# Minibinder variants against ribonuclease N1

Target, bacterial ribonuclease N1: MARMAAIALLTVSAIGGPAHGYTRPYTPPESSTSTNREQASPTSVIPLSSLPVQAQDVHRRVLSGGPFRYRKDGDVFGNRERLLPRQTRGYYREYTVATPGERSRGARRLVCGGLLVKSPETCFYTADHYQSFQKIDPRR

Starting minibinder: GPKAKPKGKPKPSDLRKIFSAERLRTADPAKLFAELYSDGYENPSDDEEDEVLRELYRLNRAARAAA

Predicted structure:
Amino acid sequence: MARMAAIALLTVSAIGGPAHGYTRPYTPPESSTSTNREQASPTSVIPLSSLPVQAQDVHRRVLSGGPFRYRKDGDVFGNRERLLPRQTRGYYREYTVATPGERSRGARRLVCGGLLVKSPETCFYTADHYQSFQKIDPRR
Amino acid sequence: GPKAKPKGKPKPSDLRKIFSAERLRTADPAKLFAELYSDGYENPSDDEEDEVLRELYRLNRAARAAA
Repeated sequence: MARMAAIALLTVSAIGGPAHGYTRPYTPPESSTSTNREQASPTSVIPLSSLPVQAQDVHRRVLSGGPFRYRKDGDVFGNRERLLPRQTRGYYREYTVATPGERSRGARRLVCGGLLVKSPETCFYTADHYQSFQKIDPRR
Repeated sequence: GPKAKPKGKPKPSDLRKIFSAERLRTADPAKLFAELYSDGYENPSDDEEDEVLRELYRLNRAARAAA
């Protein structure tokens, strides 16, 4: 929670407001463009409905607790390169998204995080074996 | 009769021998990975699969950074 909130709220935190409203010799940062949010999220957002049907199927299976096809499905994802918001170990779990026509697991993965495995707070999709992620909006 | 014997499992250390430097730089690593199974290599375990994929992406990044 606190780690995710810190990352998720970087867009609204650290606004000149922490100066407690007082006018000090410090000039408040003004142009939001020039100040930029503390750190924009490194991931873009994509509707669930726009992902490959295999990813949508895996997402449904996560919410129902399986069944899953691959041995590593449901394993802890370490987020060691910190491309996702920082969280305690065990918060993220990974799942394989099959690629049609490939015999291997391929490079597509779903990574979901949360306190309850079957009720994740957030899910992400990668098509390039964890090199980049898109945040999934499950409502669309 | 005997068939062409499998090439064994693909190893990260062999990728530069299997694929040309040009292909490692320009091709989609996920497609190169899929090609290994079409080329007679044995299916890796899930962990070996992850190791090979990770190395293909690393070689691709390194080759693009050098260009």

All structures here were predicted, and the binding outcomes were computed from them rather than measured.

## F33L, D46H and Y57R

The predicted change in binding for F33L, D46H and Y57R together was a large decrease. In the starting binder, F33 rested against target S104, D46 formed a salt bridge with target R105, and Y57 lay against target D128, H129 and Q131. The variant could not be placed reliably on the target. Losing an acid and two aromatic rings may all have mattered, but their effects could not be separated. The start remained the running best.

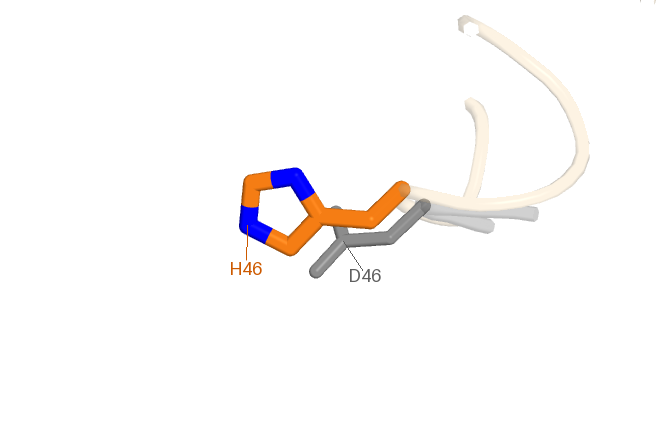
D46H, with the old binder laid onto the new pose and no target residue near enough to draw; close-ups show old side chains in gray, new ones in orange and target residues in blue. In every panel, a dashed line is a polar contact in that particular model; the discussion ignores those that don't recur across predictions.

## N43M

Carrying N43M, the binder was predicted to attach to the target far more firmly. N43, in a binder loop, only grazed target R103, whereas methionine settled against both R103 and S104. Its longer, flexible, nonpolar side chain probably covered this target loop better than a short amide could, since even arginine offers a hydrocarbon stem for packing. This variant became the running best.

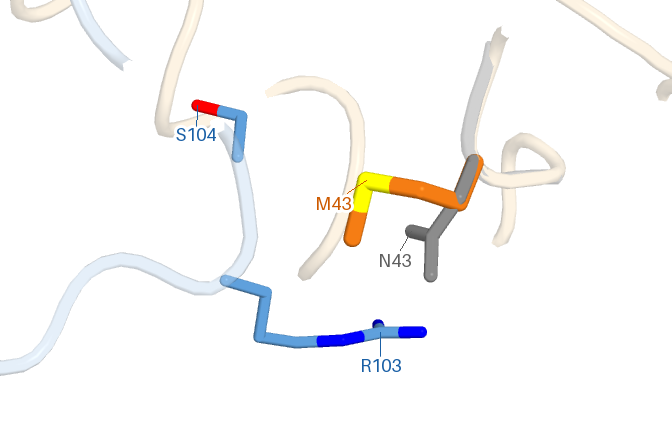
N43M with target R103 and S104, the old binder laid onto the new pose.

## R64K

Predicted affinity with R64K was essentially unaltered. Neither arginine nor lysine at this position in binder helix 4 kept a lasting contact with the target, so a swap that preserved the charge had little to disturb. The mutation was not carried forward.

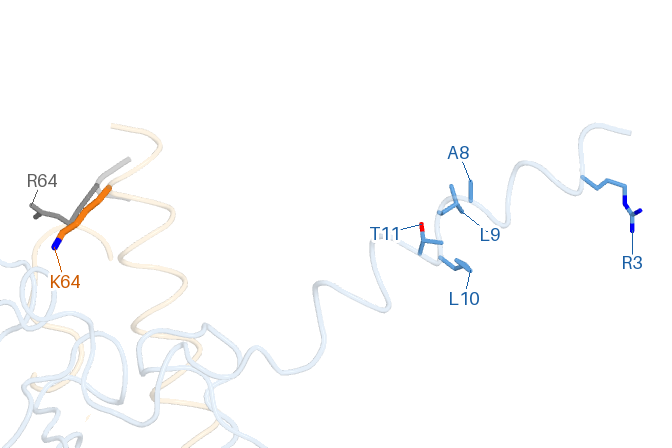
R64K with target R3, A8, L9, L10 and T11.

## S13P

The S13P variant was modelled to bind the target worse. Position 13, in binder helix 1, had no stable target contact with either residue, but elsewhere binder Y37 lost its packing against target S104. Proline restricts the backbone and lacks an amide hydrogen, so an indirect effect on the fold was possible, though the contacts did not establish one. S13 stayed.

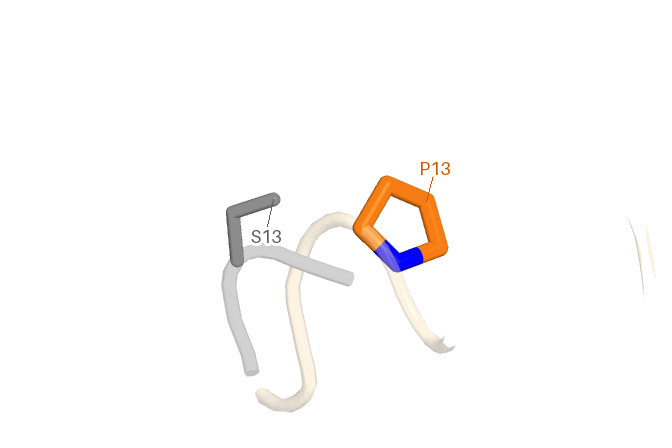
S13P, with the old binder laid onto the new pose and no target residue near enough to draw.

## E49K, Y57V and R64W

For E49K, Y57V and R64W, the computed change in binding was a steep drop. Binder E49 had formed a salt bridge with target R105 and hydrogen bonds to target S104 and the backbone of R105 and G106. Lysine reversed that charge, valine removed the ring beside target H129, and tryptophan added bulk at a position without lasting contacts. No dependable binding arrangement emerged, and the loss could not be assigned to any one of these helix 4 mutations. None was kept.

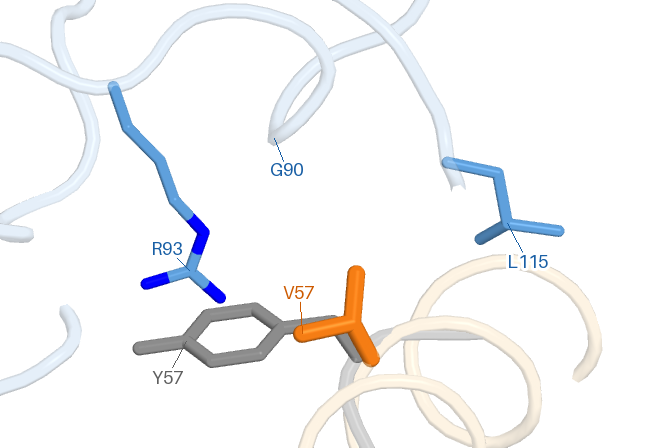
Y57V with target G90, R93 and L115, the old binder laid onto the new pose.

## E49W

With E49W alone, the binder was expected to hold the target far less firmly. Its placement became uncertain, leaving no new contacts to interpret. Tryptophan cannot reproduce glutamate's salt bridge to target R105 or accept hydrogen bonds from the neighbouring backbone, which suggested that this site needed a carboxylate more than a large packing surface. E49 was retained.

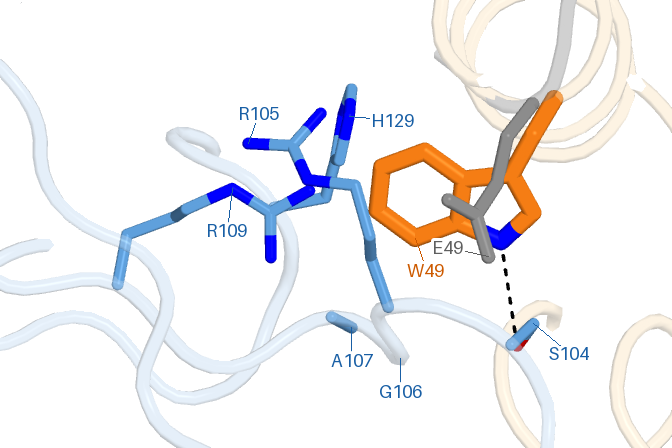
E49W with target S104, R105, G106, A107, R109 and H129.

## Y37P, M43N and Y57F

Predicted affinity with Y37P, M43N and Y57F was severely compromised, and the binder had no trustworthy position on the target. Y37P put a proline into helix 3, where tyrosine had touched target S104. M43N undid the earlier favorable mutation, and Y57F removed a hydroxyl while keeping the ring. The reversion probably contributed, and helix distortion may have too, but phenylalanine could not be judged separately. The running best was unchanged.

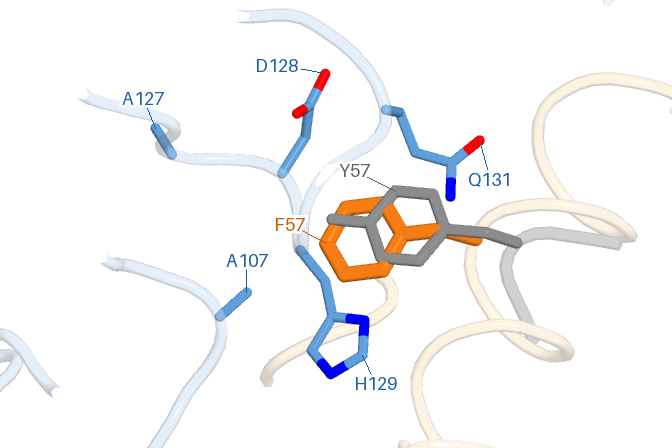
Y57F with target A107, A127, D128, H129 and Q131.

## D50W

The D50W variant bound the target far worse in the prediction. From binder helix 4, D50 had formed salt bridges with target K72, R105 and R109 and a hydrogen bond with H129. With tryptophan, the complex could not be modelled with confidence. A small acid likely suited this cluster of positive charges, where a bulky neutral ring offered no countercharge. D50 stayed.

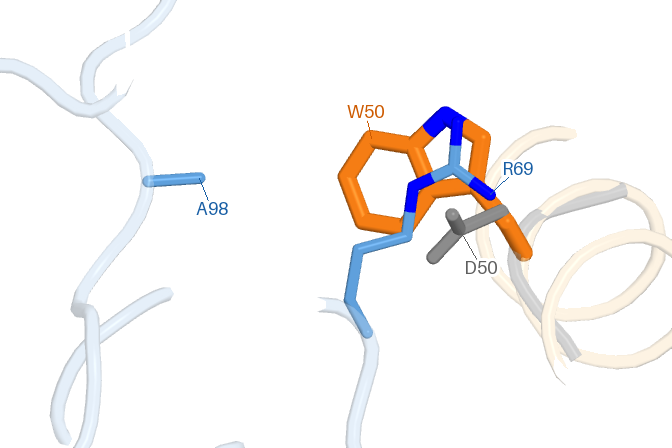
D50W with target R69 and A98, the old binder laid onto the new pose.

## R61M

R61M produced a decrease in predicted binding. R61, late in binder helix 4, had hydrogen-bonded to target Q131, while methionine only brushed that residue. Methionine keeps much of arginine's length but has no side-chain hydrogen bond donor, so the missing polar contact was the likely cause. R61 was kept.

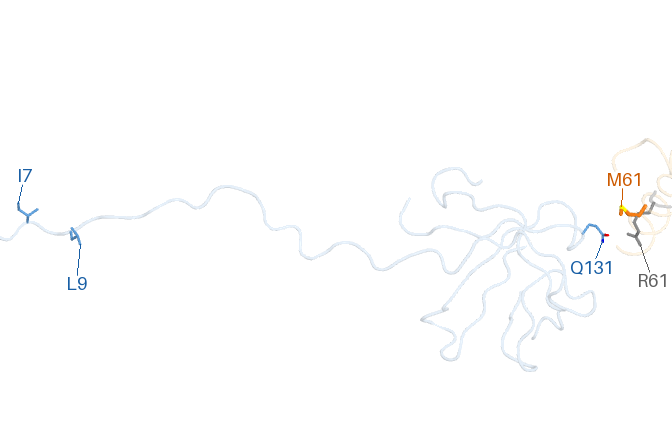
R61M with target I7, L9 and Q131.

## D46E, R64V and A67Q

Carrying D46E, R64V and A67Q, the binder was predicted to attach more firmly. In the running best, D46 of helix 4 lay against target K72 and R105 and hydrogen-bonded to the R71 backbone. E46 kept these contacts and added packing against target Y70 and R71, a hydrogen bond to the K72 backbone and a backbone hydrogen bond with R105. The binder also shifted on the target.

Binder positions 64 and 67 made no persistent contact before or after. Glutamate's extra reach was thus a plausible explanation, although it was not tested alone. All three mutations entered the running best.

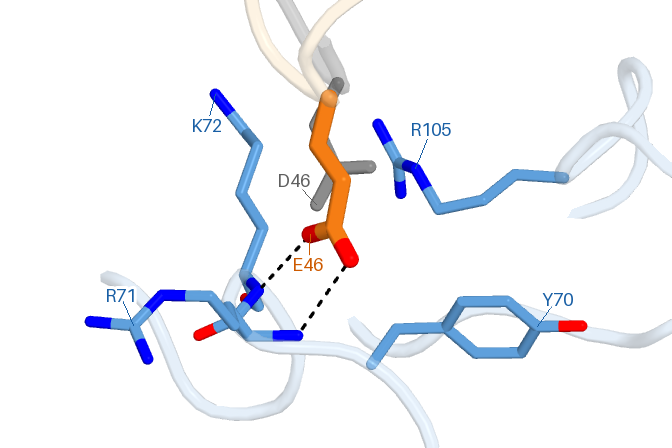
D46E with target Y70, R71, K72 and R105.

## Q67A

Computed affinity was about the same with Q67A. The binder's last residue had no regular contact with the target as either glutamine or alanine. This reversion suggested that A67Q had contributed little to the preceding gain. The running best kept Q67.

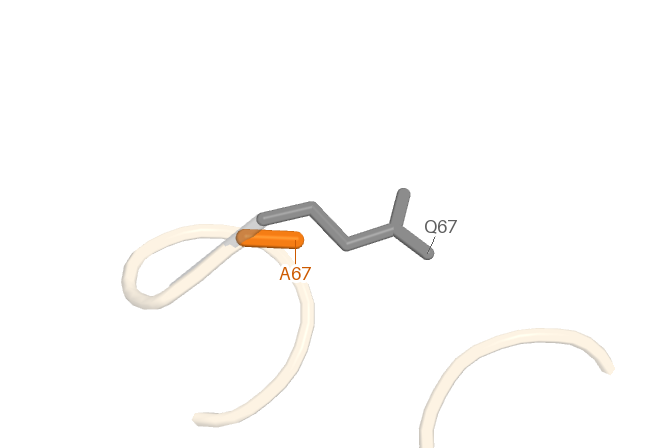
Q67A, with no target residue near enough to draw.

## Y37L

The Y37L variant was modelled to bind the target better. In binder helix 3, Y37 had rested against target S104 and made a backbone hydrogen bond with R103, whereas leucine only skimmed both. Binder E46 also lost its backbone hydrogen bond with target R105, and binder E49 its packing against target S104. These losses did not explain the gain, though leucine's strong preference for helices may have helped. The variant became the running best.

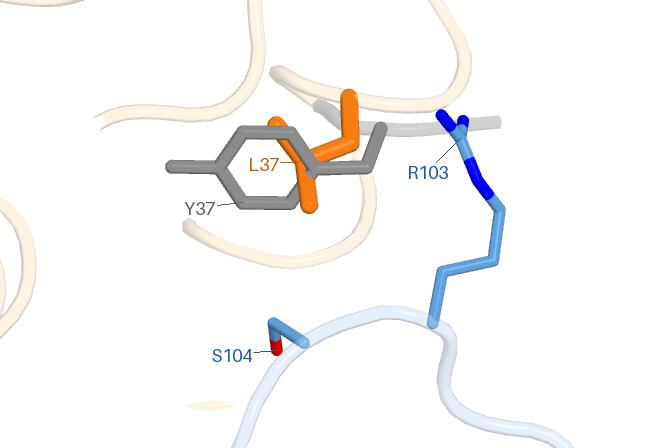
Y37L with target R103 and S104.

## Y57V

The predicted effect of Y57V alone was a large decrease in binding. Binder Y57 had spanned target D128, H129 and Q131, but valine reached only Q131. Its short, branched side chain apparently could not cover the surface that the aromatic ring did, and valine also tends to suit helices poorly. Y57 was retained.

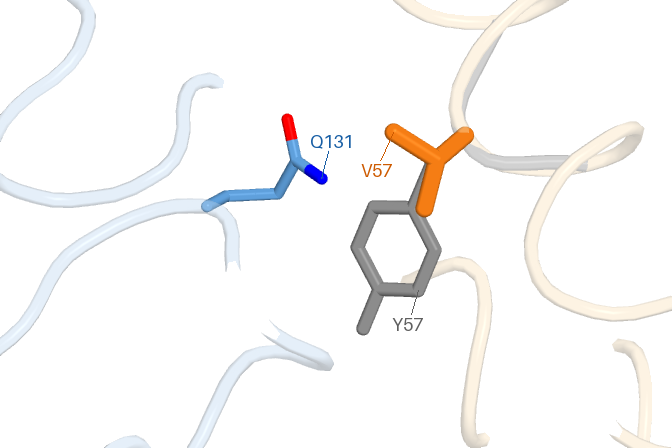
Y57V with target Q131, the old binder laid onto the new pose.

## E49R

With E49R, the binder was expected to attach far less firmly. E49 had engaged both the charge and the backbone of target R105, and the arginine variant gave no reliable docking arrangement. Repulsion from R105 was plausible, but neutral tryptophan had also fared badly here, so loss of the carboxylate was the simplest shared explanation. The mutation was dropped.

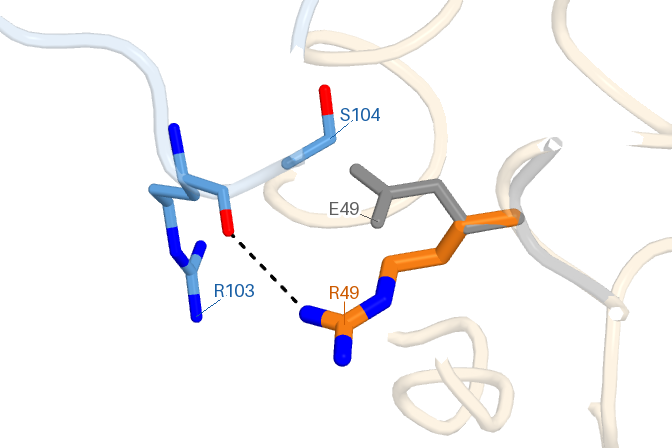
E49R with target R103 and S104, the old binder laid onto the new pose.

## F33Y, E46D and D47E

Predicted affinity with F33Y, E46D and D47E was compromised. Binder Y33 touched target S104 as phenylalanine had. Binder D46 kept the hydrogen bonds to the target R71 and K72 backbone but lost packing against Y70 and R71 and the salt bridge with R105. At binder position 47, the salt bridge moved from target K72 to R71, and the longer acid lay against K72 and near the like charge of target D75. Shorter reach at 46 and repulsion at 47 were both possible causes. None of the mutations was kept.

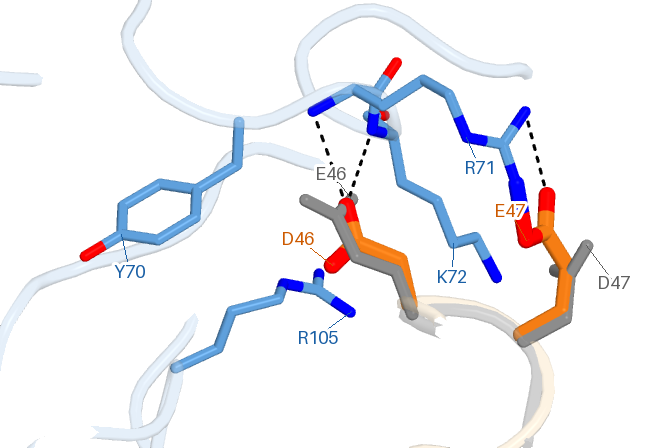
E46D and D47E with target Y70, R71, K72 and R105.

## E46K

The E46K variant was computed to bind the target far worse. Lysine still touched target Y70 and R105, but the hydrogen bonds to the R71 and K72 backbone and the salt bridge with R105 were gone. Elsewhere, binder D50 lost its packing against target H129. It also moved away from the like charge of target E94, and binder E49 regained packing against target S104, but these changes evidently did not compensate. A positive side chain probably suited this basic patch poorly, and E46 stayed.

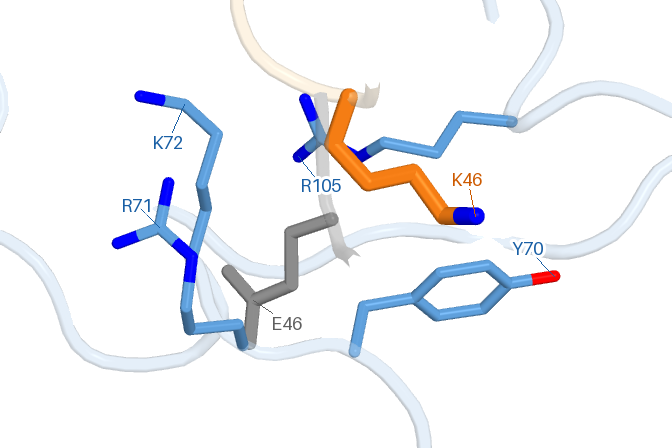
E46K with target Y70, R71, K72 and R105.

## Y37L, N43M, D46E, R64V and A67Q combined

The overall best design carried these five mutations. It was predicted to bind far better than the start, and its interface was modelled with confidence.

Final sequence: GPKAKPKGKPKPSDLRKIFSAERLRTADPAKLFAELLSDGYEMPSEDEEDEVLRELYRLNRAAVAAQ

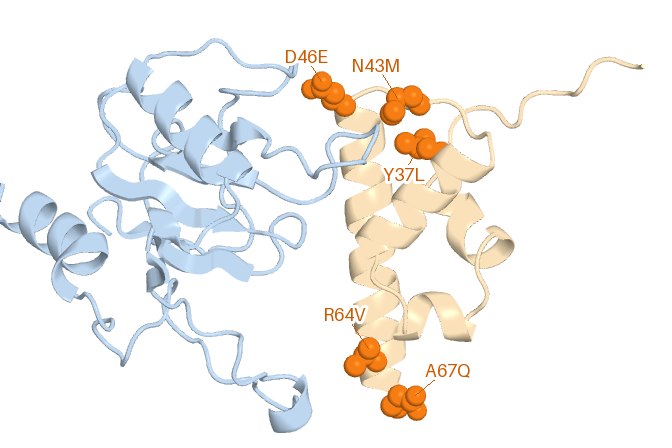
The whole final complex, with the target in pale blue, the binder in pale orange and the side chains that differ from the start as orange spheres.

## What the predictions favored

The predictions favored an acidic face on binder helix 4, with E46, D47, E49 and D50 set against the basic patch of target K72, R105 and R109. Glutamate appeared preferable to aspartate at 46, although that comparison always included other mutations. Further along the binder helix, L53 met target H129, the ring of Y57 covered target D128, H129 and Q131, and R61 supplied a hydrogen bond to target Q131.

Beside target R103 and S104, the predictions favored nonpolar binder side chains: methionine over asparagine at 43 and leucine over tyrosine at 37, with F33 also in contact. Binder positions 64 and 67 seemed to matter little.

The changes to avoid in the binder were positive charges at 46 or 49, tryptophan in place of the acids at 49 or 50, a small side chain such as valine at 57, loss of the hydrogen bond donor at 61, and proline at 13, even though that position lay away from the interface.